Client: A phenylalanine on one of the target's helices meets side chains from two different helices of my 90-residue minibinder. The target is the archaeal DNA-directed RNA polymerase subunit Rpo11.

Target sequence: MNAQVISSEAKEINLSITETDIGILYLIQHELLKESNIDFAGVIVKHPLTNECWMRINSSSKPLGEIKKATDSAIKMADEFKQLFNSKLKVN

Starting binder: NMKYPKMLLSIFIDMLDKSVAESLAAGGSKDDLKKAFKKHYKKAKKEYKKLIKKMKKNGESEADIELIKGLYSVFSIAMKSALDDYLANN

Co-folded model of the target and the binder:
Amino acid sequence: MNAQVISSEAKEINLSITETDIGILYLIQHELLKESNIDFAGVIVKHPLTNECWMRINSSSKPLGEIKKATDSAIKMADEFKQLFNSKLKVN
Amino acid sequence: NMKYPKMLLSIFIDMLDKSVAESLAAGGSKDDLKKAFKKHYKKAKKEYKKLIKKMKKNGESEADIELIKGLYSVFSIAMKSALDDYLANN
Repeated sequence: MNAQVISSEAKEINLSITETDIGILYLIQHELLKESNIDFAGVIVKHPLTNECWMRINSSSKPLGEIKKATDSAIKMADEFKQLFNSKLKVN
Repeated sequence: NMKYPKMLLSIFIDMLDKSVAESLAAGGSKDDLKKAFKKHYKKAKKEYKKLIKKMKKNGESEADIELIKGLYSVFSIAMKSALDDYLANN
């Protein structure tokens, strides 16, 4: 995943994201929206023929901090599922 | 609404179970496991696409559909990573 800030304001950040599966971005969006200080989180495919997506986040507090928290939660979820699958492989 | 996340998880668990069983029946080599996994992952992807179509037909919200797409990506990455680690260590 390669993320670049397109624009950043006190309560709004827009990111350009490349080199990732759009499903991962949808999961980060879902994790962001669990937080009461997130007013908006969305994923936009900027160009169907490119691998560039945009994320827009509106937050009552620092948007970058909320993105890190949501990303860390998604990573933890992936690790938990990996352990489940590992247990099935190793037992057999 | 936990119905669809559970259905998706069941698709992936079934895929893994069938891949292991087919691999063992074929001899249990690394190549047997790789072949079985590739075959059953393609089938799981088709089942996932059917699940998404079912959600759309049932009028599920875009947010719920996006969650299932996200979980599909996480499960897929986690499963492939677990397989790669297993093959590297065995």

Consultant: That is the target's F85, which lies beside its F81 in a hydrophobic patch facing binder helices 1 and 3. Every structure and binding change here is a computed prediction, with no measurement behind it. All substitutions are in the binder, and each candidate is compared with the reference, the best design so far.

Client: Can G to Y at position 70 be regarded as beneficial for engaging the target?

Consultant: No, it is predicted to be highly detrimental. G70, on helix 3, only grazes the target's G23 and L27, and with tyrosine there is no reliable bound structure. Glycine has no side chain, so a ring may simply not fit where the helices approach so closely.

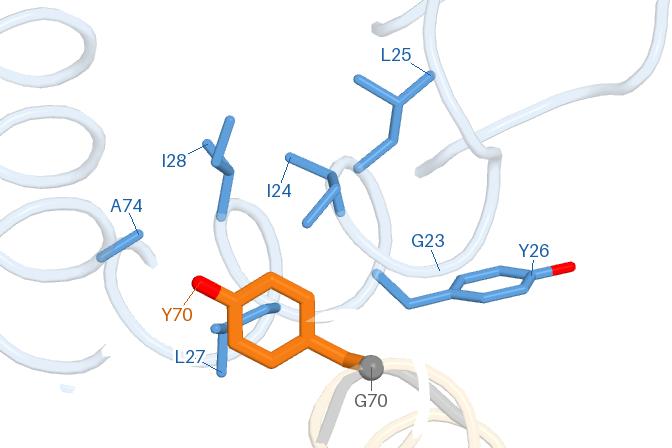
G to Y at position 70, overlaid on the reference pose, with the old residue gray, the new one orange and target residues including G23, Y26 and L27 blue. Throughout, dashed lines are the polar contacts of just the one model drawn; some don't hold up in repeat predictions, and the text doesn't count them.

Client: Say we engineer I to Q at position 13 and E to V at position 66. Gain, loss, or no real change?

Consultant: A predicted loss. In the reference, I13 rests against the target's L84 and F85, while E66 touches target Y26 and hydrogen bonds to Q29. The candidate cannot be placed with confidence. Making a greasy contact polar could hurt, as could removing a hydrogen bond.

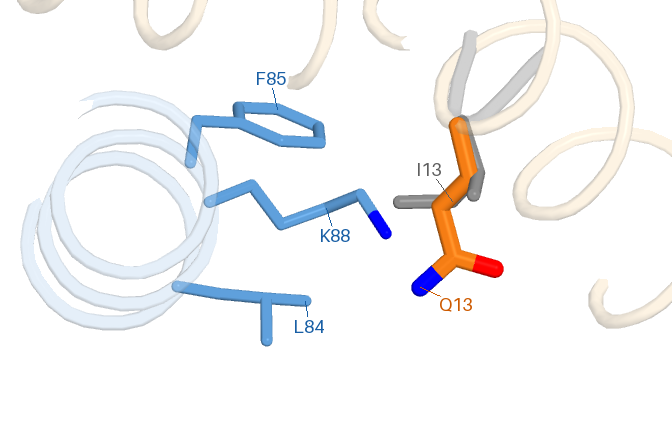
I to Q at position 13, near target L84, F85 and K88.

Client: K to D at position 57 would impair recognition of the target. True or not?

Consultant: Not true; predicted recognition stays steady. Neither residue makes lasting contact with the target from this spot on helix 2, which probably explains why reversing the charge matters so little. The starting design remains the reference.

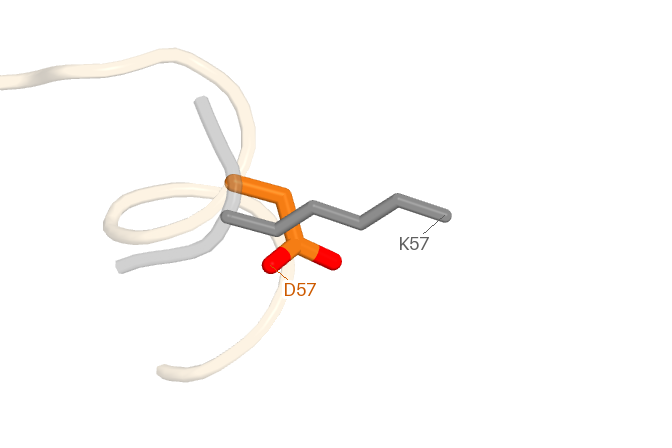
K to D at position 57, with no target residue close enough to draw.

Client: Which direction does binding move with F to Y at position 75?

Consultant: Sharply upward in the prediction, and this candidate becomes the reference. Both rings lie against the target's F81, and the added hydroxyl has no evident target partner. Elsewhere, binder F12, L33 and F37 pick up target F81, L89 and F85 respectively, while binder I13, L16 and V74 give up some packing. The patch may settle differently, but the contacts at position 75 don't explain the gain.

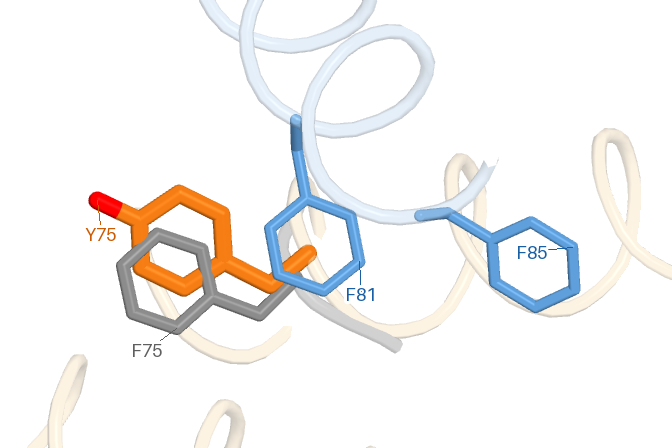
F to Y at position 75, beside target F81 and F85.

Client: Should I worry about L to R at position 16, F to Y at position 37 and L to F at position 67 together?

Consultant: Yes, binding is predicted to worsen greatly. L16 reaches the target's F81, L84, F85 and K88, whereas arginine keeps only K88. Y37 loses target F85, though F67 adds target L27 to H30. A charge in the hydrophobic patch is a plausible cause, but the three effects can't be separated.

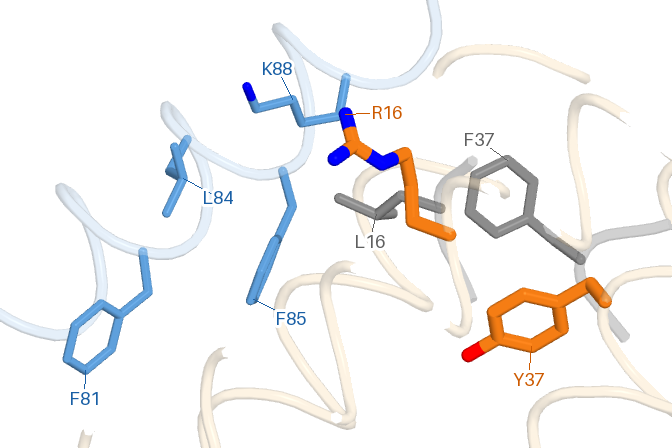
L to R at position 16 and F to Y at position 37, with target F81, L84, F85 and K88.

Client: Can D to E at position 17 with A to F at position 82 be considered beneficial?

Consultant: No, the pair is modelled as very detrimental. The salt bridge from D17 to the target's K88 fades to a glancing contact. F82 keeps target F85 and trades K82 for N86 and L89, while binder L33 and F37 lose their packing there. The larger ring may wedge the surfaces apart.

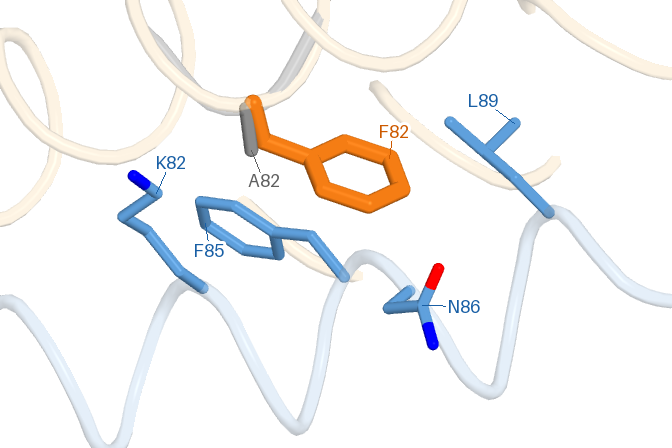
A to F at position 82, among target K82, F85, N86 and L89.

Client: Suppose we put in F to V at position 37 and S to W at position 73. Gain, loss, or neither?

Consultant: A large computed loss. Valine no longer reaches the target's F85. S73 hydrogen bonds to target D21 and fits against G23 and I24; tryptophan still touches D21 and I24 but forfeits that bond. A small polar residue may suit this spot, though either substitution could be responsible.

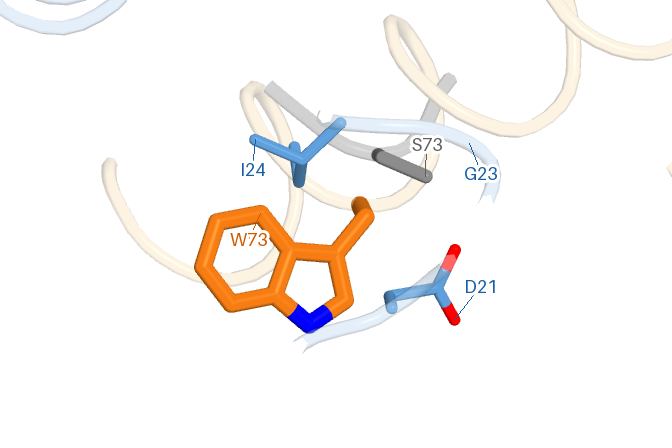
S to W at position 73, facing target D21, G23 and I24.

Client: Y to A at position 75 would impair recognition. Is that true?

Consultant: No, recognition is expected to hold steady. Alanine still touches the target's F81, which gains binder V74 as a neighbour and loses F12. So neither tyrosine's ring nor its hydroxyl appears necessary. The reference keeps Y75.

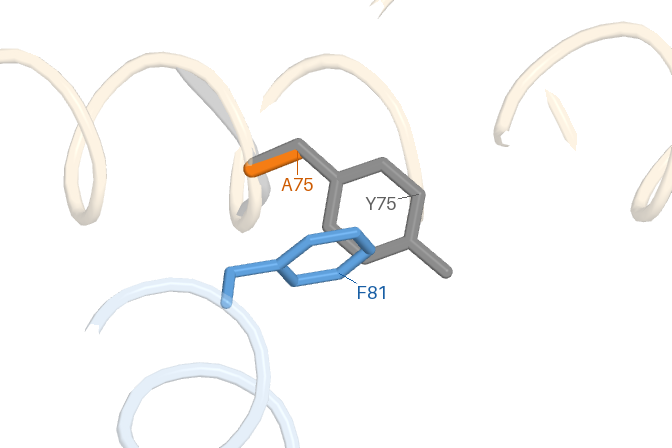
Y to A at position 75, next to target F81.

Client: Where does binding go with F to W at position 12, K to S at position 69 and A to F at position 78?

Consultant: Steeply downward, by prediction. Residue 12 shifts from the target's F81 to F85, and serine lets go of target Y26. The binder's A78 sits against the target's A78 and F81; phenylalanine there swaps F81 for K82 and F85. Binder S73 also loses packing, so added bulk may be displacing helix 3.

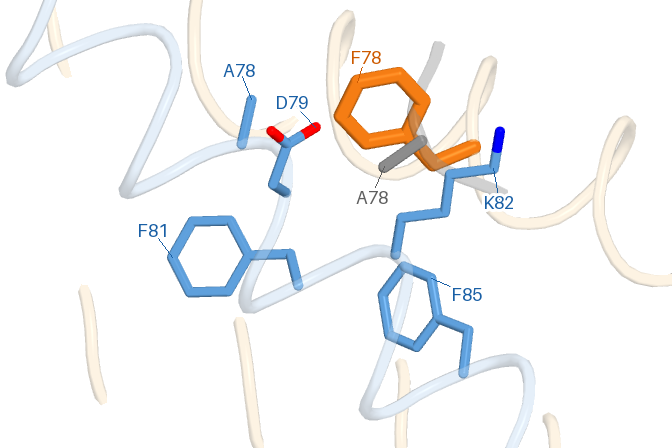
A to F at position 78, with target A78, F81, K82 and F85.

Client: Is there cause for concern in D to Q at position 17 plus L to V at position 33?

Consultant: Yes, predicted binding is much worse. Neutral glutamine cannot keep the salt bridge and merely brushes the target's K88, while the shorter valine falls away from target L89. Binder D85 gains a salt bridge to target K82, apparently without making up the difference.

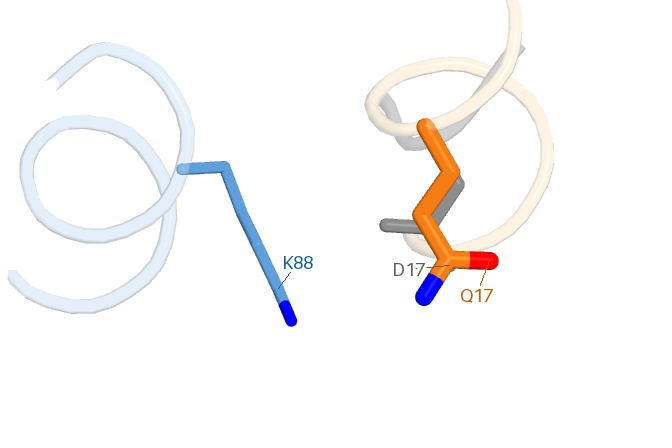
D to Q at position 17, near target K88.

Client: Would L to E at position 67 with V to I at position 74 benefit engagement?

Consultant: No, the computed effect is strongly detrimental. Residue 67 still meets the target's H30, and residue 74 still meets its L27, M77 and A78, although binder K69 leaves target Y26. These contacts explain little. Partly burying a carboxylate, or squeezing in an extra carbon, might be costly.

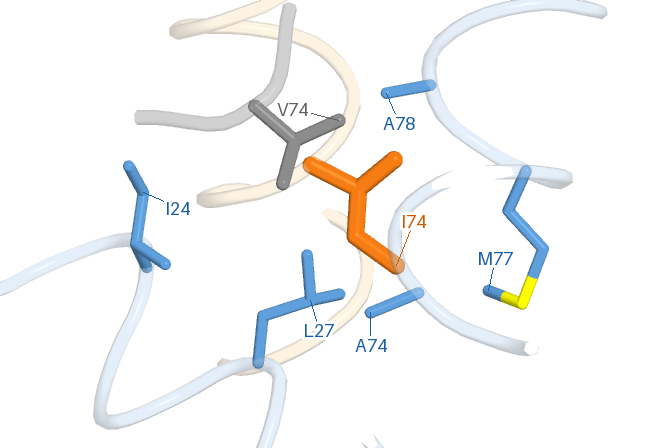
V to I at position 74, with target L27, M77 and A78.

Client: Say we make only M to A at position 79. Gain, loss, or no real change?

Consultant: A loss in predicted binding. Methionine's flexible, nonpolar chain spans the target's F81 and F85, whereas alanine reaches only F85. Poorer coverage of that aromatic pair is a possible reason, even though binder L9 now touches target F81.

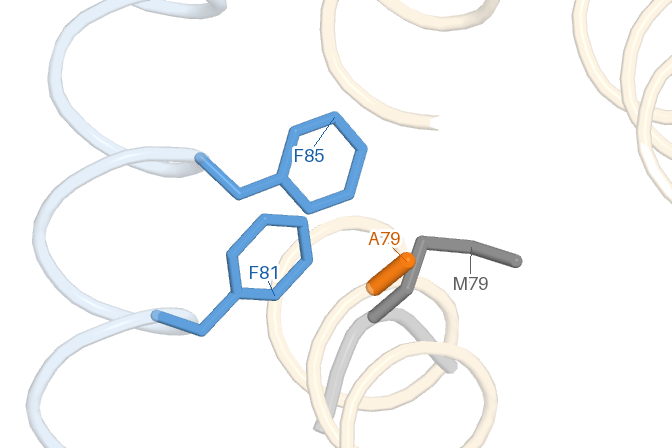
M to A at position 79, beside target F81 and F85.

Client: True or false: E to R at position 66, K to I at position 69 and M to A at position 79 would together impair recognition?

Consultant: False; predicted recognition improves, and all three enter the reference. R66 keeps the contacts with target Y26 and Q29 and adds a hydrogen bond to the backbone of V43. I69 replaces lysine against target Y26 with a wholly nonpolar side chain. A79 again loses target F81, while binder L9 gains both phenylalanines. Since A79 alone is unfavorable, the benefit probably comes from position 66, 69 or both.

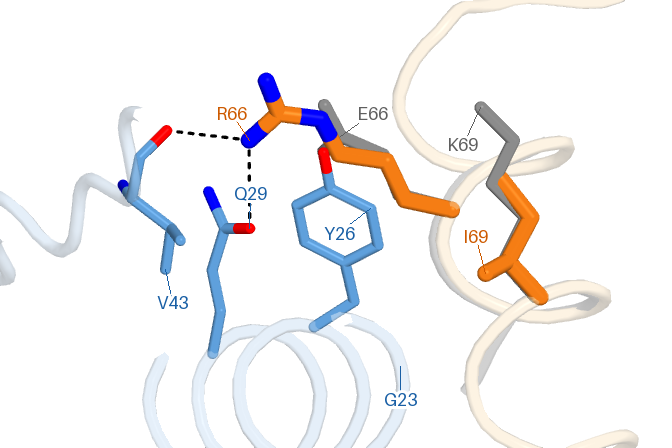
E to R at position 66 and K to I at position 69, with target Y26, Q29 and V43.

Client: Which way does binding move with L to F at position 16, K to D at position 57 and R to K at position 66?

Consultant: Nowhere; the prediction is about flat, and the reference stands. F16 adds the target's L89 to F85 and K88, and residue 57 stays off the interface. K66 retains target Y26 but neither hydrogen bond. Those bonds may be dispensable, or the extra packing may offset their loss.

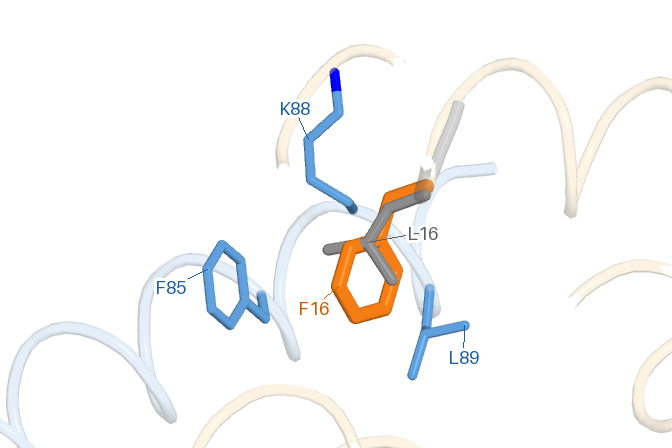
L to F at position 16, near target F85, K88 and L89.

Client: Need I worry about R to V at position 66, Y to V at position 75 and D to Q at position 85?

Consultant: Yes, binding is expected to fall a long way. V66 touches the target's Y26 but has no side-chain group for bonding to Q29 or V43. V75 keeps both target phenylalanines, and Q85 turns the salt bridge with target K82 into a hydrogen bond. Weaker polar contacts at both ends of the helix 3 interface may add up.

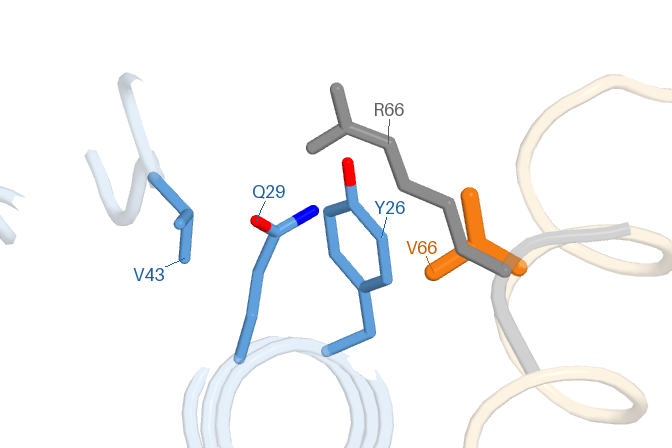
R to V at position 66, with target Y26, Q29 and V43.

Client: Can Y to A at position 75 with S to K at position 76 be regarded as beneficial?

Consultant: Yes, the pair is predicted to be beneficial, and both join the reference. A75 maintains contact with the target's F81 and F85. S76 has no stable target partner, but the longer, positive lysine forms a salt bridge with target D21. Given that A75 alone is neutral in an earlier reference, K76 is the likelier contributor. The gain comes despite binder D17 losing its bridge to target K88.

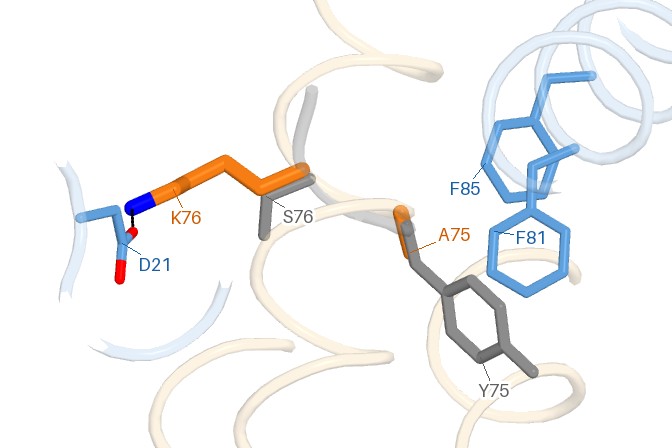
Y to A at position 75 and S to K at position 76, with target D21, F81 and F85.

Client: Suppose we introduce A to I at position 75. Gain, loss, or neither?

Consultant: No real change is predicted, so A75 stays. Isoleucine touches the same target pair, F81 and F85. Binder D17 regains its salt bridge, while I77 loses target I24. Extra hydrophobic bulk here seems to buy nothing.

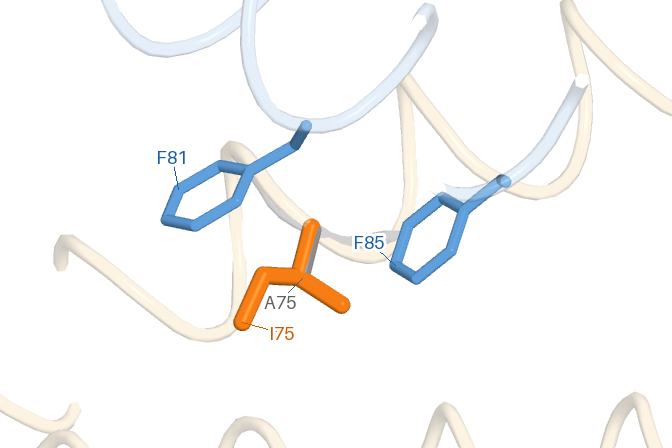
A to I at position 75, against target F81 and F85.

Client: G to I at position 70 with A to W at position 75 would impair recognition. True?

Consultant: True, modelled recognition is severely impaired. W75 still meets the target's F81 and F85. Where glycine skims target G23 and L27, isoleucine presses on Y26 and L27. Binder S73 loses its hydrogen bond to target D21, and L67 loses target H30. Crowding at position 70 would fit the tyrosine result there too, though tryptophan may share the blame.

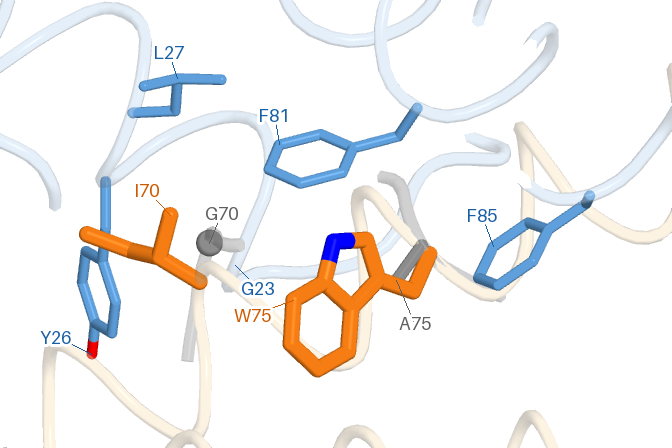
G to I at position 70 and A to W at position 75, with target G23, Y26, L27, F81 and F85.

Client: Which direction does binding take with L to F at position 16 alone?

Consultant: Neither; computed binding stays roughly level. Phenylalanine again adds the target's L89 to F85 and K88, and binder D17 recovers its bridge to target K88. More contacts need not mean a better design, and the reference keeps L16.

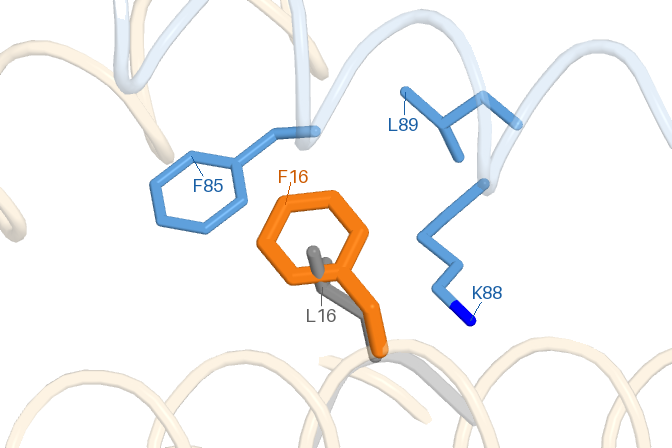
L to F at position 16, alongside target F85, K88 and L89.

Client: Which design is best overall?

Consultant: The one with E to R at position 66, K to I at position 69, F to A at position 75, S to K at position 76 and M to A at position 79. Its predicted binding is far better than the starting design's, and its interface is modelled with confidence.

Final binder: NMKYPKMLLSIFIDMLDKSVAESLAAGGSKDDLKKAFKKHYKKAKKEYKKLIKKMKKNGESEADIRLIIGLYSVAKIAAKSALDDYLANN

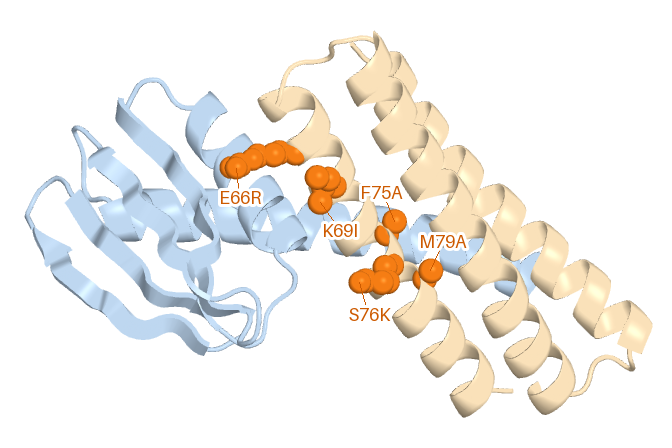
The whole final complex, with the target pale blue, the binder pale orange and side chains that differ from the start as orange spheres.

Client: So what does this target want from a binder?

Consultant: The predictions favor nonpolar cover for the patch around the target's F81 and F85, supplied by binder L9, F12, I13 and L16 and by alanines at 75, 78, 79 and 82. Position 16 accepts leucine or phenylalanine. Position 75 does comparably with tyrosine, alanine or isoleucine, while phenylalanine fares worse for unclear reasons. Alanine at 79 is carried along, and on its own is inferior to methionine.

Toward the other end of the site, they favor G70, S73 and V74 fitting closely against the target's G23, I24 and L27. They also favor a long, positive residue at 66 together with isoleucine at 69 around target Y26, and lysine at 76 opposite target D21. Binder D85 supplies a matching charge for target K82.

They argue against bulk at position 70. Less certainly, because the substitutions come in groups, they also disfavor large rings at 73, 78 and 82, polar or charged replacements at 13, 16 and 67, and valine at 33, 37 or 66.